Fitting an antibody to the pyrin domain of MNDA

A small helical domain poses an awkward chemical problem. Its exposed oily side chains lie among charged and polar ones, so a binder has to cover the first kind without stripping water from the second and offering nothing in return. The target here was such a surface, on the pyrin domain of myeloid cell nuclear differentiation antigen (MNDA) from Macaca fascicularis. Every structure and every effect I describe was predicted by computer, and none was measured.

The target sequence: MANEYKKILLLKGLELMDEYHFIIIKSLLAYDLGLTTKMQEEYNRIKISDLMEKKFQGVACVDKLIELAKDMPPLKNLVNNLRKERSK

The starting antibody Fv: VH: QLQLQESGPGLVKPSETLTLTCTVSGGSIRTRNYSWVWIRQPPGKGLEWIGHIDHRGNTYYNPSLKSRVTVSVDTSKNQFSLKLNSVAATDTALYYCARLVSNEDLFAFDIWGQGTLVTVSS VL: QSALTQPASVSGSPGQSITISCTGTSSNIGGFDLVSWYQQHPGKAPELMIYKTSKRPSGVSDRFSGSKSGNTASLTISGLQAEDEADYYCSSLDISDNWVFGGGTKLTVL

Predicted complex (target, then binder):
């Protein structure tokens, strides 16, 4: 269950984001994940997914990405797909 | 080395459509992690982001202008354009094109054109 | 009204340090580390001075530094020089994918 939600977060979320939005999302997560500027520069989508799953646990890690991305128009389809995938 | 140059009319009548073009030289408009931006500055006032288009064609617009603005790219001419419909006197401004870089090394409007003054007047 | 608030003007004498503030909300400056600062001399296009809140692009003097605390970003110019006299704008991304600018600050070197 937890591993399943981390896979959704990574493969249907973070890996499908362009660099522009991935940088934006890391910046928004910095407080919650304890990310320094150096960590933001170094941490890839896999590492961020690991940290998000540990911090938010289970389906909440997917829901956190949805919450951050829901008001970004270019990510509308990604958000809709995450909502579908998390319900399975 | 990369340079941006705005072109278009200096005078536009109220209610008409303003069209501006920005020519990119010294680099490709299709470069990954570059976006192409329109920013304006009314005389004696501050900067206002109008919108931009990324290398995949996604458009981003200032909500206050969204109903009137279109940004587009012509890759064959290495140019991008601004259309602003139904202009009024308040659209009189110096119009800049700019490059937005979005990678881990740089995230900002790093290269700007010289600007072109557009006056909306009868 | 501007989403980011800057003082209309600041002044300093040559050799002094000055700080220009830029105040937003948790939806822009407070939520991101993506503040940029631009210098604009009269009749010229803006020039990038600071990005990602505290980083300098190549060619920008180390007299320019940026920081933030909470919802307020700051540009500090040390060893003030006559050529620093210009307008200064902050910018940030917001949570709705919009770029916002401050209203600008005129720096006068006396």
């Amino acid at each position: 269950m937890a591993n399943e939600y981390k896979k959704i977060l990574l493969l249907k979320g973070l890996e499908l984001m362009d660099e522009y939005h991935f940088i934006i999302i890391k910046s928004l997560l910095a407080y919650d994940l304890g990310l320094t500027t150096k960590m933001q520069e170094e941490y890839n989508r896999i590492k961020i997914s690991d940290l998000m799953e540990k911090k938010f646990q289970g389906v909440a890690c997917v829901d956190k990405l949805i919450e951050l991305a829901k008001d970004m128009p270019p990510l509308k389809n990604l958000v809709n797909n995450l909502r579908k995938e998390r319900s399975k | 080395q990369l340079q941006l140059q705005e072109s278009g009319p200096g005078l536009v009548k109220p209610s008409e459509t303003l069209t501006l073009t920005c020519t990119v030289s010294g680099g490709s408009i299709r470069t990954r992690n570059y976006s192409w931006v329109w920013i304006r500055q009314p005389p004696g006032k501050g900067l206002e982001w109008i919108g931009h288009i990324d290398h995949r064609g996604n458009t981003y617009y200032n909500p206050s202008l969204k109903s009137r603005v279109t940004v587009s790219v012509d890759t064959s001419k290495n140019q991008f354009s601004l259309k602003l419909n139904s202009v009024a006197a308040t659209d009189t401004a110096l119009y800049y094109c700019a490059r937005l870089v979005s990678n881990e090394d740089l995230f900002a409007f790093d290269i700007w054109g010289q600007g072109t003054l557009v006056t909306v007047s009868s | 009204q501007s989403a980011l608030t800057q003082p209309a003007s600041v002044s300093g004498s040559p050799g002094q340090s000055i700080t220009i503030s830029c105040t937003g909300t948790s939806s822009n400056i407070g939520g991101f580390d993506l503040v940029s600062w631009y210098q604009q001399h009269p009749g010229k296009a803006p020039e990038l001075m600071i990005y990602k809140t505290s980083k300098r692009p190549s060619g920008v003097s180390d007299r320019f530094s940026g920081s933030k605390s909470g919802n307020t970003a700051s540009l500090t110019i040390s060893g003030l020089q006559a050529e620093d006299e210009a307008d200064y704008y902050c910018s940030s991304l917001d949570i709705s994918d919009n770029w916002v600018f401050g209203g600008g600050t005129k720096l006068t070197v006396l």

Numbering runs sequentially along each chain and follows no antibody scheme. Binder residues carry the label VH or VL, and unlabelled residues belong to the target. Each mutant was made from the best design so far, which I call the reference, and compared with it.

In the starting model, VH F107 lay against Y20, I23 and I24 on a target helix. VH Y60, VH L100, VH S102 and VL W99 also gathered around Y20, while CDR-L1 reached along the helix to S27 and L28. The acids D18, E19 and E41 bordered the site.

We begin with VH E104→S in CDR-H3. The glutamate rested against I23 and E41 and formed a salt bridge with K26, but also sat near the like charge of E19. Taken on its own, the mutation appeared neutral for predicted binding. Serine only grazed the target, and VH D105 now lay near E41. Any relief from repulsion may have been offset by the lost salt bridge and this new pairing of acids.

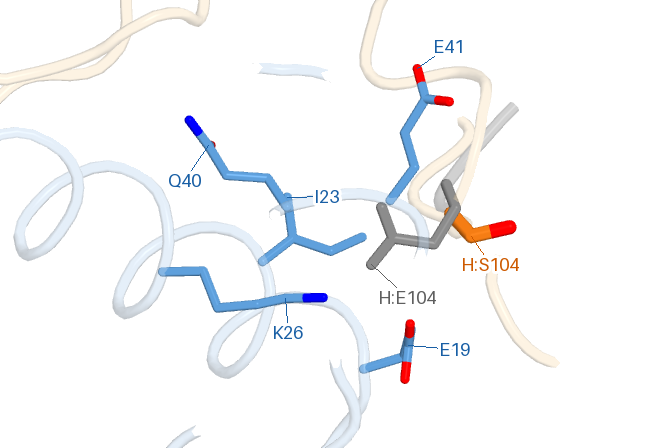
VH E104→S beside target E19, I23, K26 and E41, with the old side chain gray, the new one orange and target residues blue. The close-ups each come from a single predicted structure, whose polar contacts are dashed; some don't hold up in repeat predictions, and the text doesn't count them.

Next came VH E104→Q + VL F32→L + VL I95→T. Besides that same glutamate, this replaced a CDR-L1 phenylalanine lying on I24 and L28 and a CDR-L3 isoleucine that brushed L28, D71 and M72. Think of the trio as an upgrade to predicted binding, and it became the reference. The glutamine and threonine made only light contact, VL L32 rested on S27 and L28, and VL L34 picked up I24. A better seating of CDR-L1 may have helped, but no single mutation could be credited.

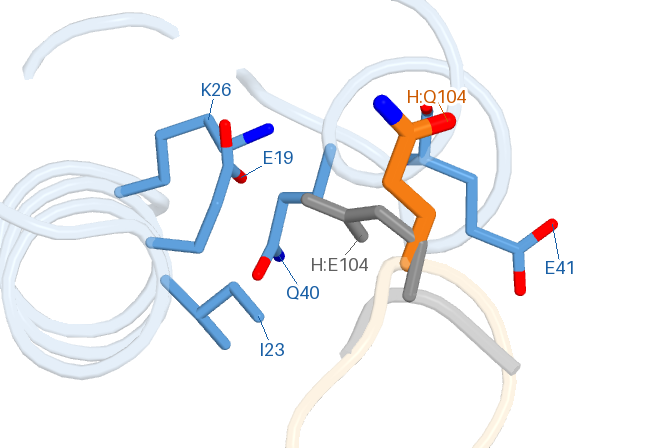
VH E104→Q with target E19, I23, K26 and E41.

In VH H52→W + VH F107→W + VL K52→H + VL D97→H, the original histidine skimmed Y20, the phenylalanine covered Y20, I23 and I24, and the lysine had no steady partner. The aspartate hydrogen-bonded to H21 and touched M72. The modeled complex suggested that this set greatly loosened binding versus the reference. The antibody could no longer be placed reliably. Two tryptophans may have crowded Y20, although the VL mutations could also have contributed.

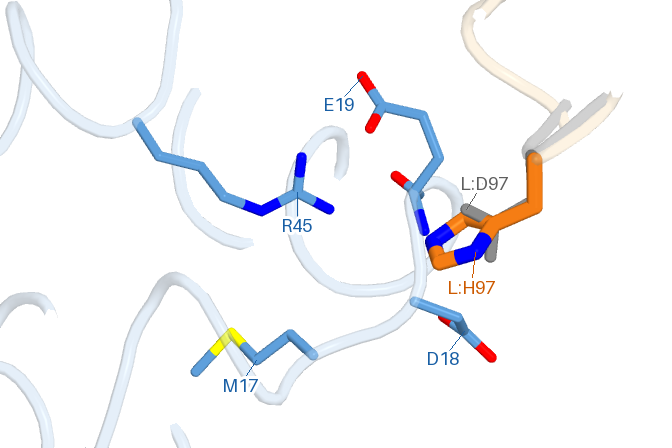
VL D97→H with target M17, D18, E19 and R45, the reference overlaid on the mutant's pose.

VH S102→H enlarged a CDR-H3 serine that leaned on Y20. The predicted outcome for engagement of the target was no change. Histidine still met Y20, though CDR-L1 lost some packing on I24 and S27. There seemed to be room for a ring here, but no net reward.

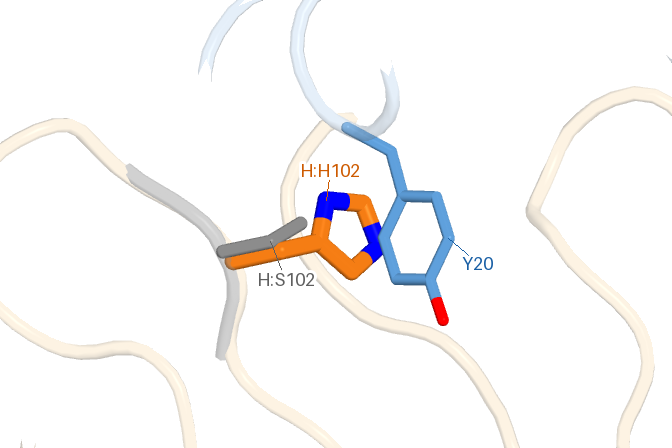
VH S102→H with target Y20.

VL D97→V replaced the CDR-L3 aspartate that bonded to H21 and touched M72. Following this mutation, the complex showed unchanged predicted binding. Valine lay against Y20 and M72, VH R56 formed a salt bridge with D18, and VL S96 bonded to the backbone of D71. These gains plausibly balanced the loss of the H21 bond and some packing on S27.

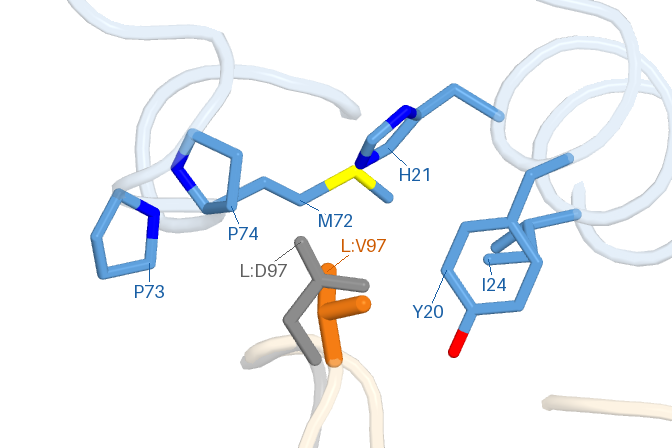
VL D97→V with target Y20, H21, I24 and M72 to P74.

VH Y60→D + VH L100→K + VH S102→G + VL L34→H altered a CDR-H2 tyrosine lying on H21 and P74, two CDR-H3 neighbours of Y20, and a CDR-L1 leucine on I24 and S27. Taken together, they appeared to disfavor predicted binding strongly. No dependable pose emerged. Putting charges where uncharged side chains had packed was a likely cost, since charges give up water reluctantly.

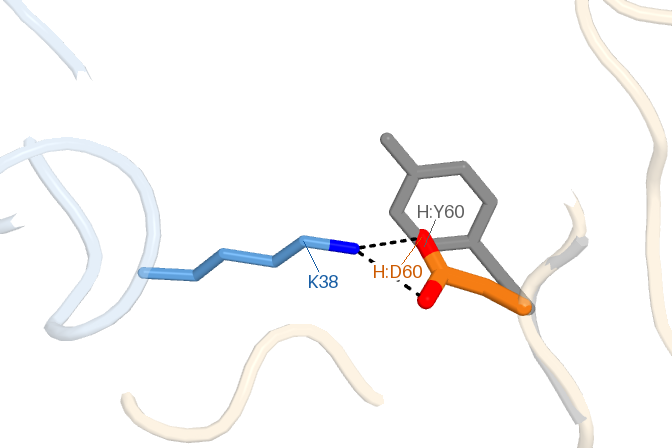
VH Y60→D with target K38, the reference overlaid on the mutant's pose.

VH R56→K exchanged one positive side chain for another in CDR-H2, where arginine just reached D18. Think of it as a neutral mutation for predicted binding. Lysine found no lasting partner, and packing slipped a little at Y20 and S27. The arginine had probably contributed little.

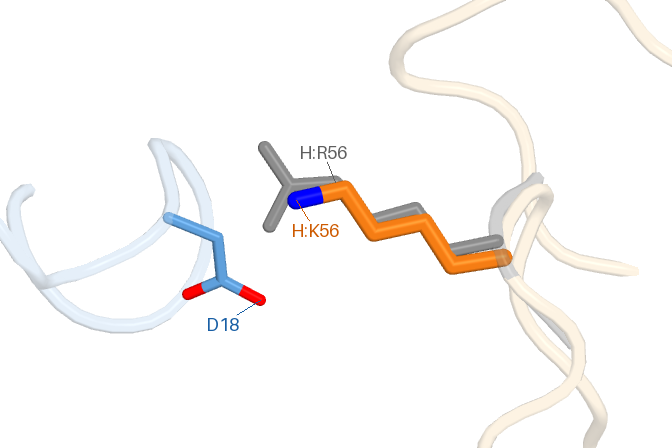
VH R56→K with target D18.

VH Q104→E + VH F107→I + VL L32→F changed the glutamine that grazed I23 and E41, the ring over Y20, I23 and I24, and the leucine on S27 and L28. The model suggested far looser binding than the reference, with no trustworthy pose. Two of the mutations merely restored starting residues, so suspicion fell on VH F107→I, though it was not isolated. A branched side chain may have been unable to span what the flat ring covered.

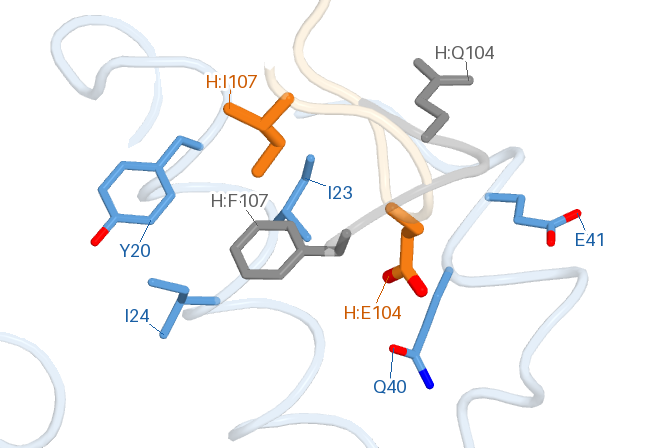
VH Q104→E + VH F107→I with target Y20, I23, I24, Q40 and E41.

VH Q104→N shortened the amide that lightly touched I23 and E41. The computed outcome for engagement was no change. Asparagine settled against E41 and hydrogen-bonded to its backbone, and VH D105 no longer sat near that acid. These contacts looked favorable, so they did not explain the flat result.

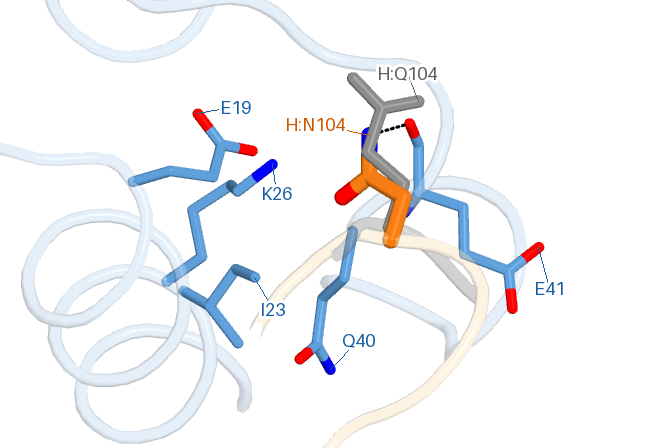
VH Q104→N with target E19, I23, K26 and E41.

VH L100→I + VL K55→D + VL L93→R replaced a leucine on Y20, the CDR-L2 lysine paired with E41, and a CDR-L3 leucine on I24. Following these mutations, the complex showed severely impaired predicted binding, and its arrangement became uncertain. An acid facing E41 and an arginine pressed onto oily I24 were both plausible causes.

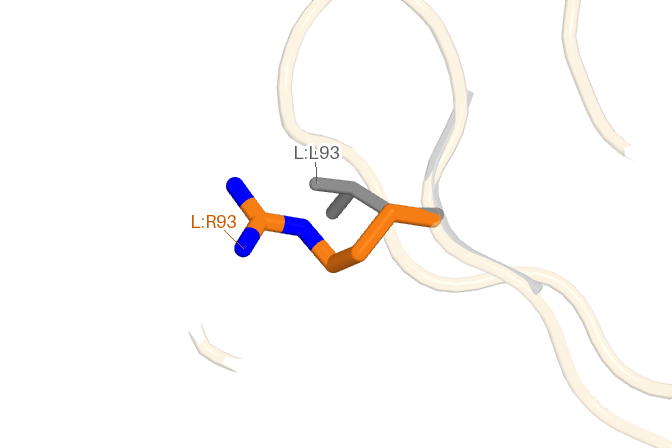
VL L93→R, the reference overlaid on the mutant's pose, with no target residue near enough to draw.

VH F107→P + VL L32→F + VL V35→I involved the ring over Y20, I23 and I24, the leucine on S27 and L28, and a CDR-L1 valine without steady target contact. Taken as a set, they appeared to disfavor modeled binding heavily. No reliable contacts could be read. Proline removed the aromatic surface and may also have bent CDR-H3, although its share of the loss was not isolated.

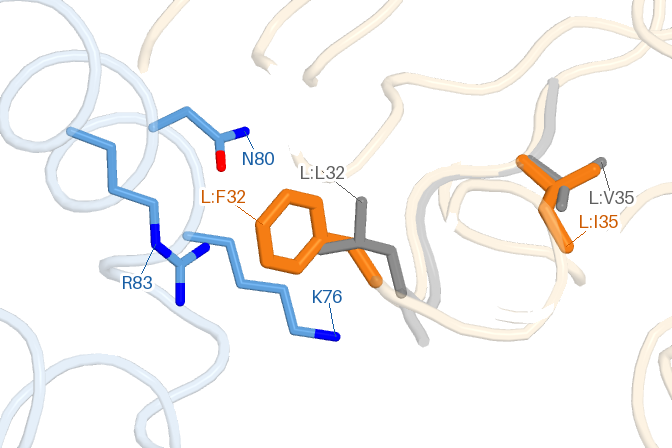
VL L32→F + VL V35→I with target K76, N80 and R83, the reference overlaid on the mutant's pose.

VL L93→I moved the branch point of a side chain that rested on I24. Think of this as an upgrade to predicted binding, carried forward as the new reference. Isoleucine kept the I24 contact, while VL L34 gained I23 and VL D97 added a hydrogen bond to Y20. With size and oiliness essentially unchanged, shape probably helped the neighbouring residues settle onto the helix.

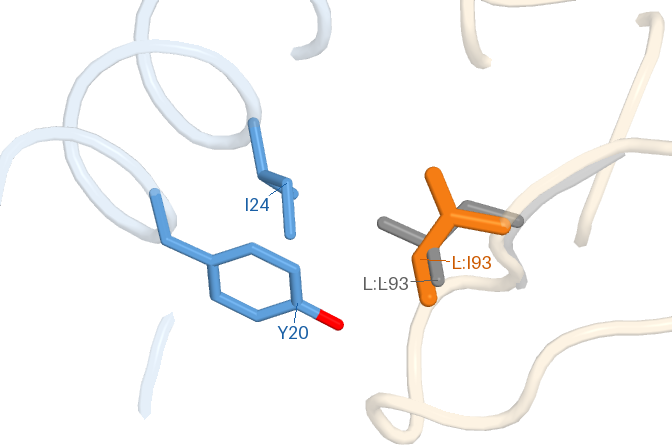
VL L93→I with target Y20 and I24.

Then came VH N103→T + VH D105→G + VL G31→A + VL D97→V. In CDR-H3, the asparagine skimmed E19 and I23 and the aspartate sat near E41. VL G31 brushed S27 and L28, and VL D97 bonded to Y20 and H21 while touching M72. The modeled complex suggested no change in binding versus the reference. Valine lay on Y20 and M72, VL I93 reached Y20, and VH Q104 bonded to E19 and K26. The lost aspartate bonds and reduced CDR-L1 packing may have cancelled those gains.

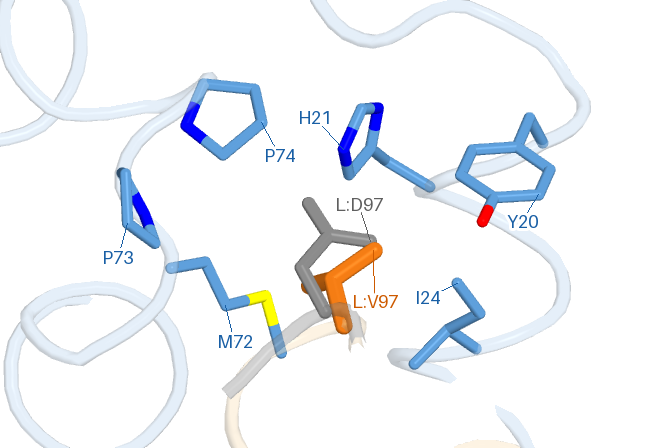
VL D97→V with target Y20, H21, I24 and M72 to P74.

VH D105→G, by itself, removed the acid near E41. The predicted outcome for engagement was no change. Glycine made no steady contact, VH Q104 again bonded to E19 and K26, and VH N58 met P74. Perhaps water had already screened the repulsion, or a more flexible loop offset the benefit.

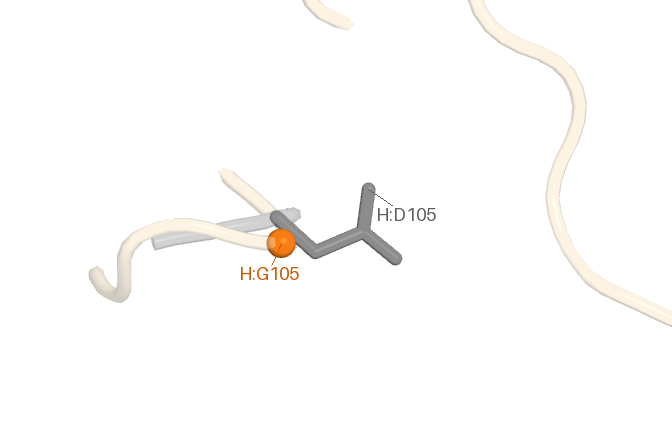
VH D105→G, with no target residue near enough to draw.

VH N103→T + VH Q104→P + VL K55→T + VL D97→V changed two CDR-H3 residues that between them grazed E19, I23 and E41, the lysine paired with E41, and the aspartate bonded to Y20 and H21. Following these mutations, the complex showed slightly improved predicted binding, and this mutant became the reference. Proline lay against E19 and E41, and valine covered Y20, H21 and M72. VL T55 only brushed T37, but VL K52 took over the salt bridge to E41. VL I93 also reached Y20, and VL S96 bonded to the D71 backbone. Broader packing with the charge pair preserved may explain the small gain, which belonged to the whole set.

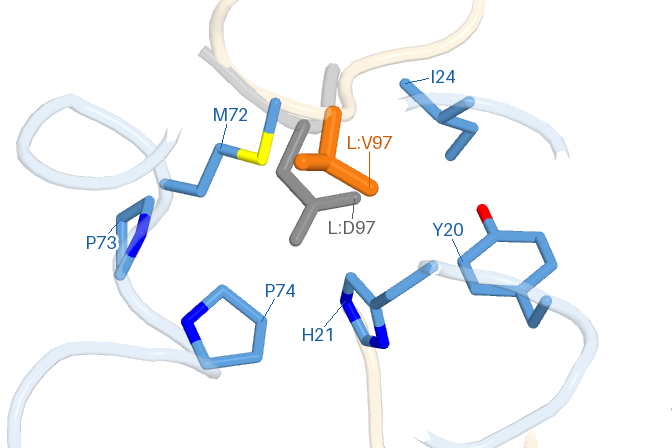
VL D97→V with target Y20, H21, I24 and M72 to P74.

VL L32→F restored the starting ring where leucine lay on S27 and L28. Taken on its own, it appeared neutral for predicted binding. Phenylalanine covered I24 and L28, while CDR-L3 gained a contact with P74 and gave up others with Y20 and D71. Either oily residue seemed to serve, which made this reversion a less likely culprit in the earlier losses.

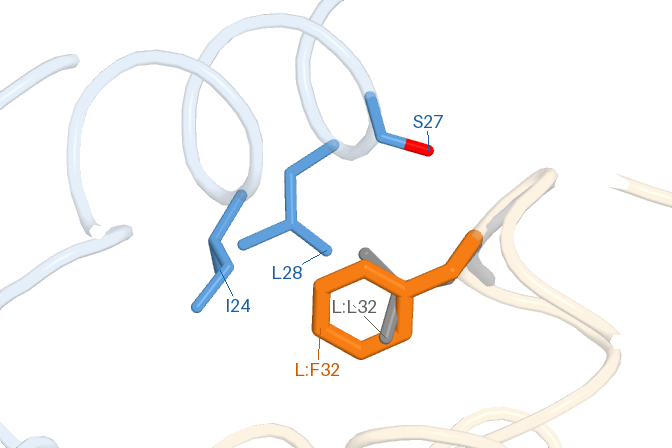
VL L32→F with target I24, S27 and L28.

VH H52→W + VH L100→W + VH F107→W put tryptophans at three positions around Y20. The histidine had skimmed it, the leucine had rested on it, and the phenylalanine had covered it along with I23 and I24. Think of this as a large downgrade to predicted binding. All three new rings met Y20, but VH Y60 lost H21, VH P104 lost E19, and the salt bridge from VL K52 to E41 broke. Extra bulk at the centre may have pried the edges apart.

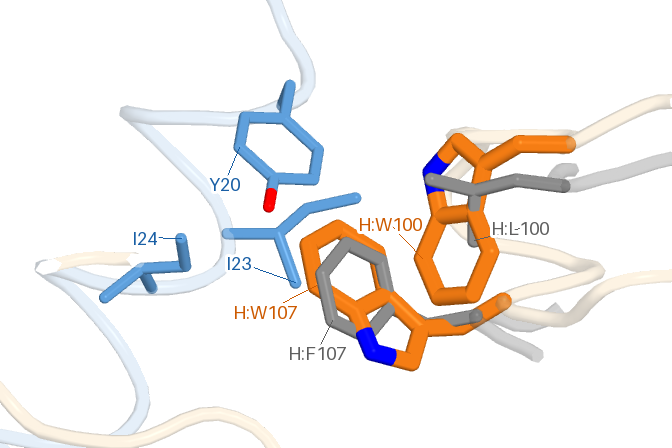
VH F107→W + VH L100→W with target Y20, I23 and I24.

VH R32→K + VH Y34→E + VH H55→Y altered residues in CDR-H1 and CDR-H2 that had no lasting target contact. The model suggested that binding did not change versus the reference. The replacements also stayed clear of the target, which probably explained the tolerance, despite a few shifted contacts elsewhere.

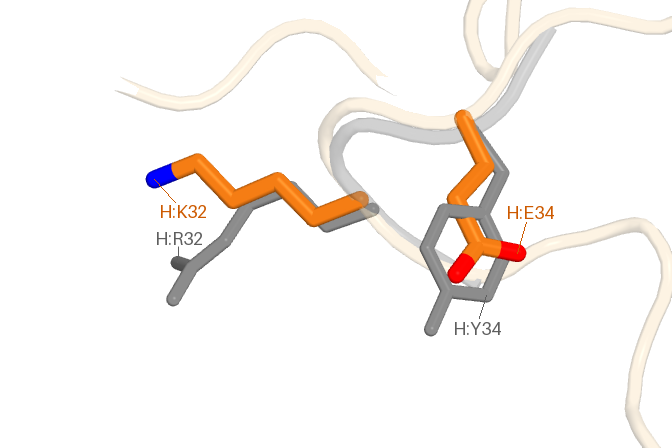
VH R32→K + VH Y34→E, with no target residue near enough to draw.

VH H52→I replaced the CDR-H2 histidine at the fringe of Y20. The predicted outcome for engagement was a loss. Isoleucine touched Y20 just as lightly, and VH Y60 even gained a hydrogen bond to D18, so the contacts did not explain the result. Histidine may have helped support the surrounding loops.

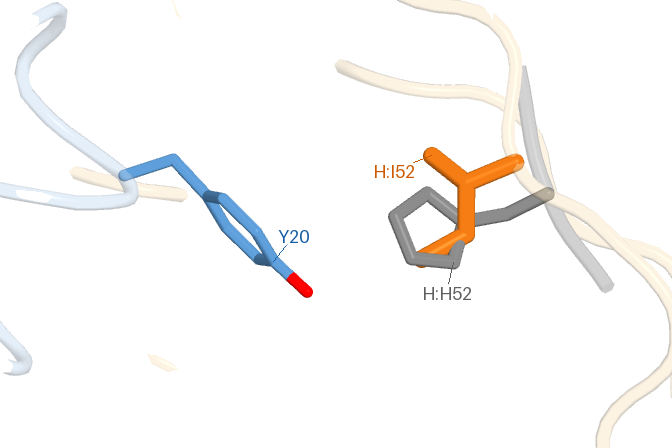
VH H52→I with target Y20.

The best design overall therefore carried VH N103→T + VH E104→P + VL F32→L + VL K55→T + VL L93→I + VL I95→T + VL D97→V. Its predicted binding was far better than that of the starting antibody, and its interface was modeled with confidence.

Its sequence: VH: QLQLQESGPGLVKPSETLTLTCTVSGGSIRTRNYSWVWIRQPPGKGLEWIGHIDHRGNTYYNPSLKSRVTVSVDTSKNQFSLKLNSVAATDTALYYCARLVSTPDLFAFDIWGQGTLVTVSS VL: QSALTQPASVSGSPGQSITISCTGTSSNIGGLDLVSWYQQHPGKAPELMIYKTSTRPSGVSDRFSGSKSGNTASLTISGLQAEDEADYYCSSIDTSVNWVFGGGTKLTVL

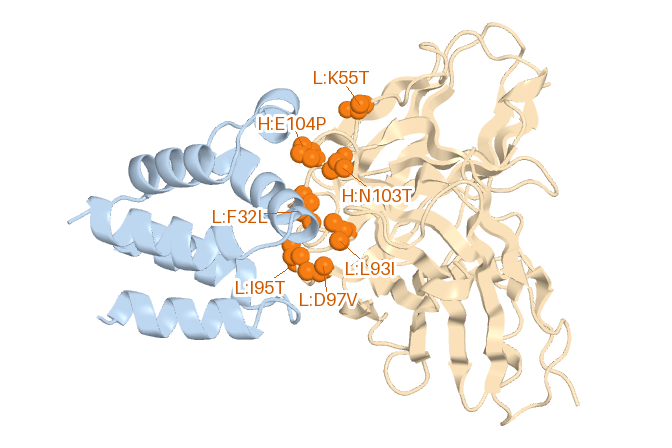
The whole final complex, with the target pale blue, the binder pale orange and the side chains that differ from the start as orange spheres.

So what did this target want? The predictions favored a closely fitted, largely nonpolar cover over Y20, I23 and I24. That meant phenylalanine at VH 107, leucines at VH 100 and VL 34, a hydrogen bond from VL W99 to Y20, and isoleucine at VL 93, the only mutation that improved predicted binding alone. Around this core, VH Y60 covered H21 and P74, VL 32 accepted leucine or phenylalanine, and VL 97 accepted aspartate or valine. At the acidic edge, the best design offered E41 a CDR-L2 lysine and placed proline at VH 104, though simply removing a nearby acid brought no gain.

The predictions argued for keeping histidine at VH 52. They also disfavored combinations that replaced VH F107, put charges at packing positions or crowded Y20 with tryptophans. Extra hydrogen bonds often left modeled binding where it was, and the better designs kept the core intact while adjusting the shape of the side chains around it.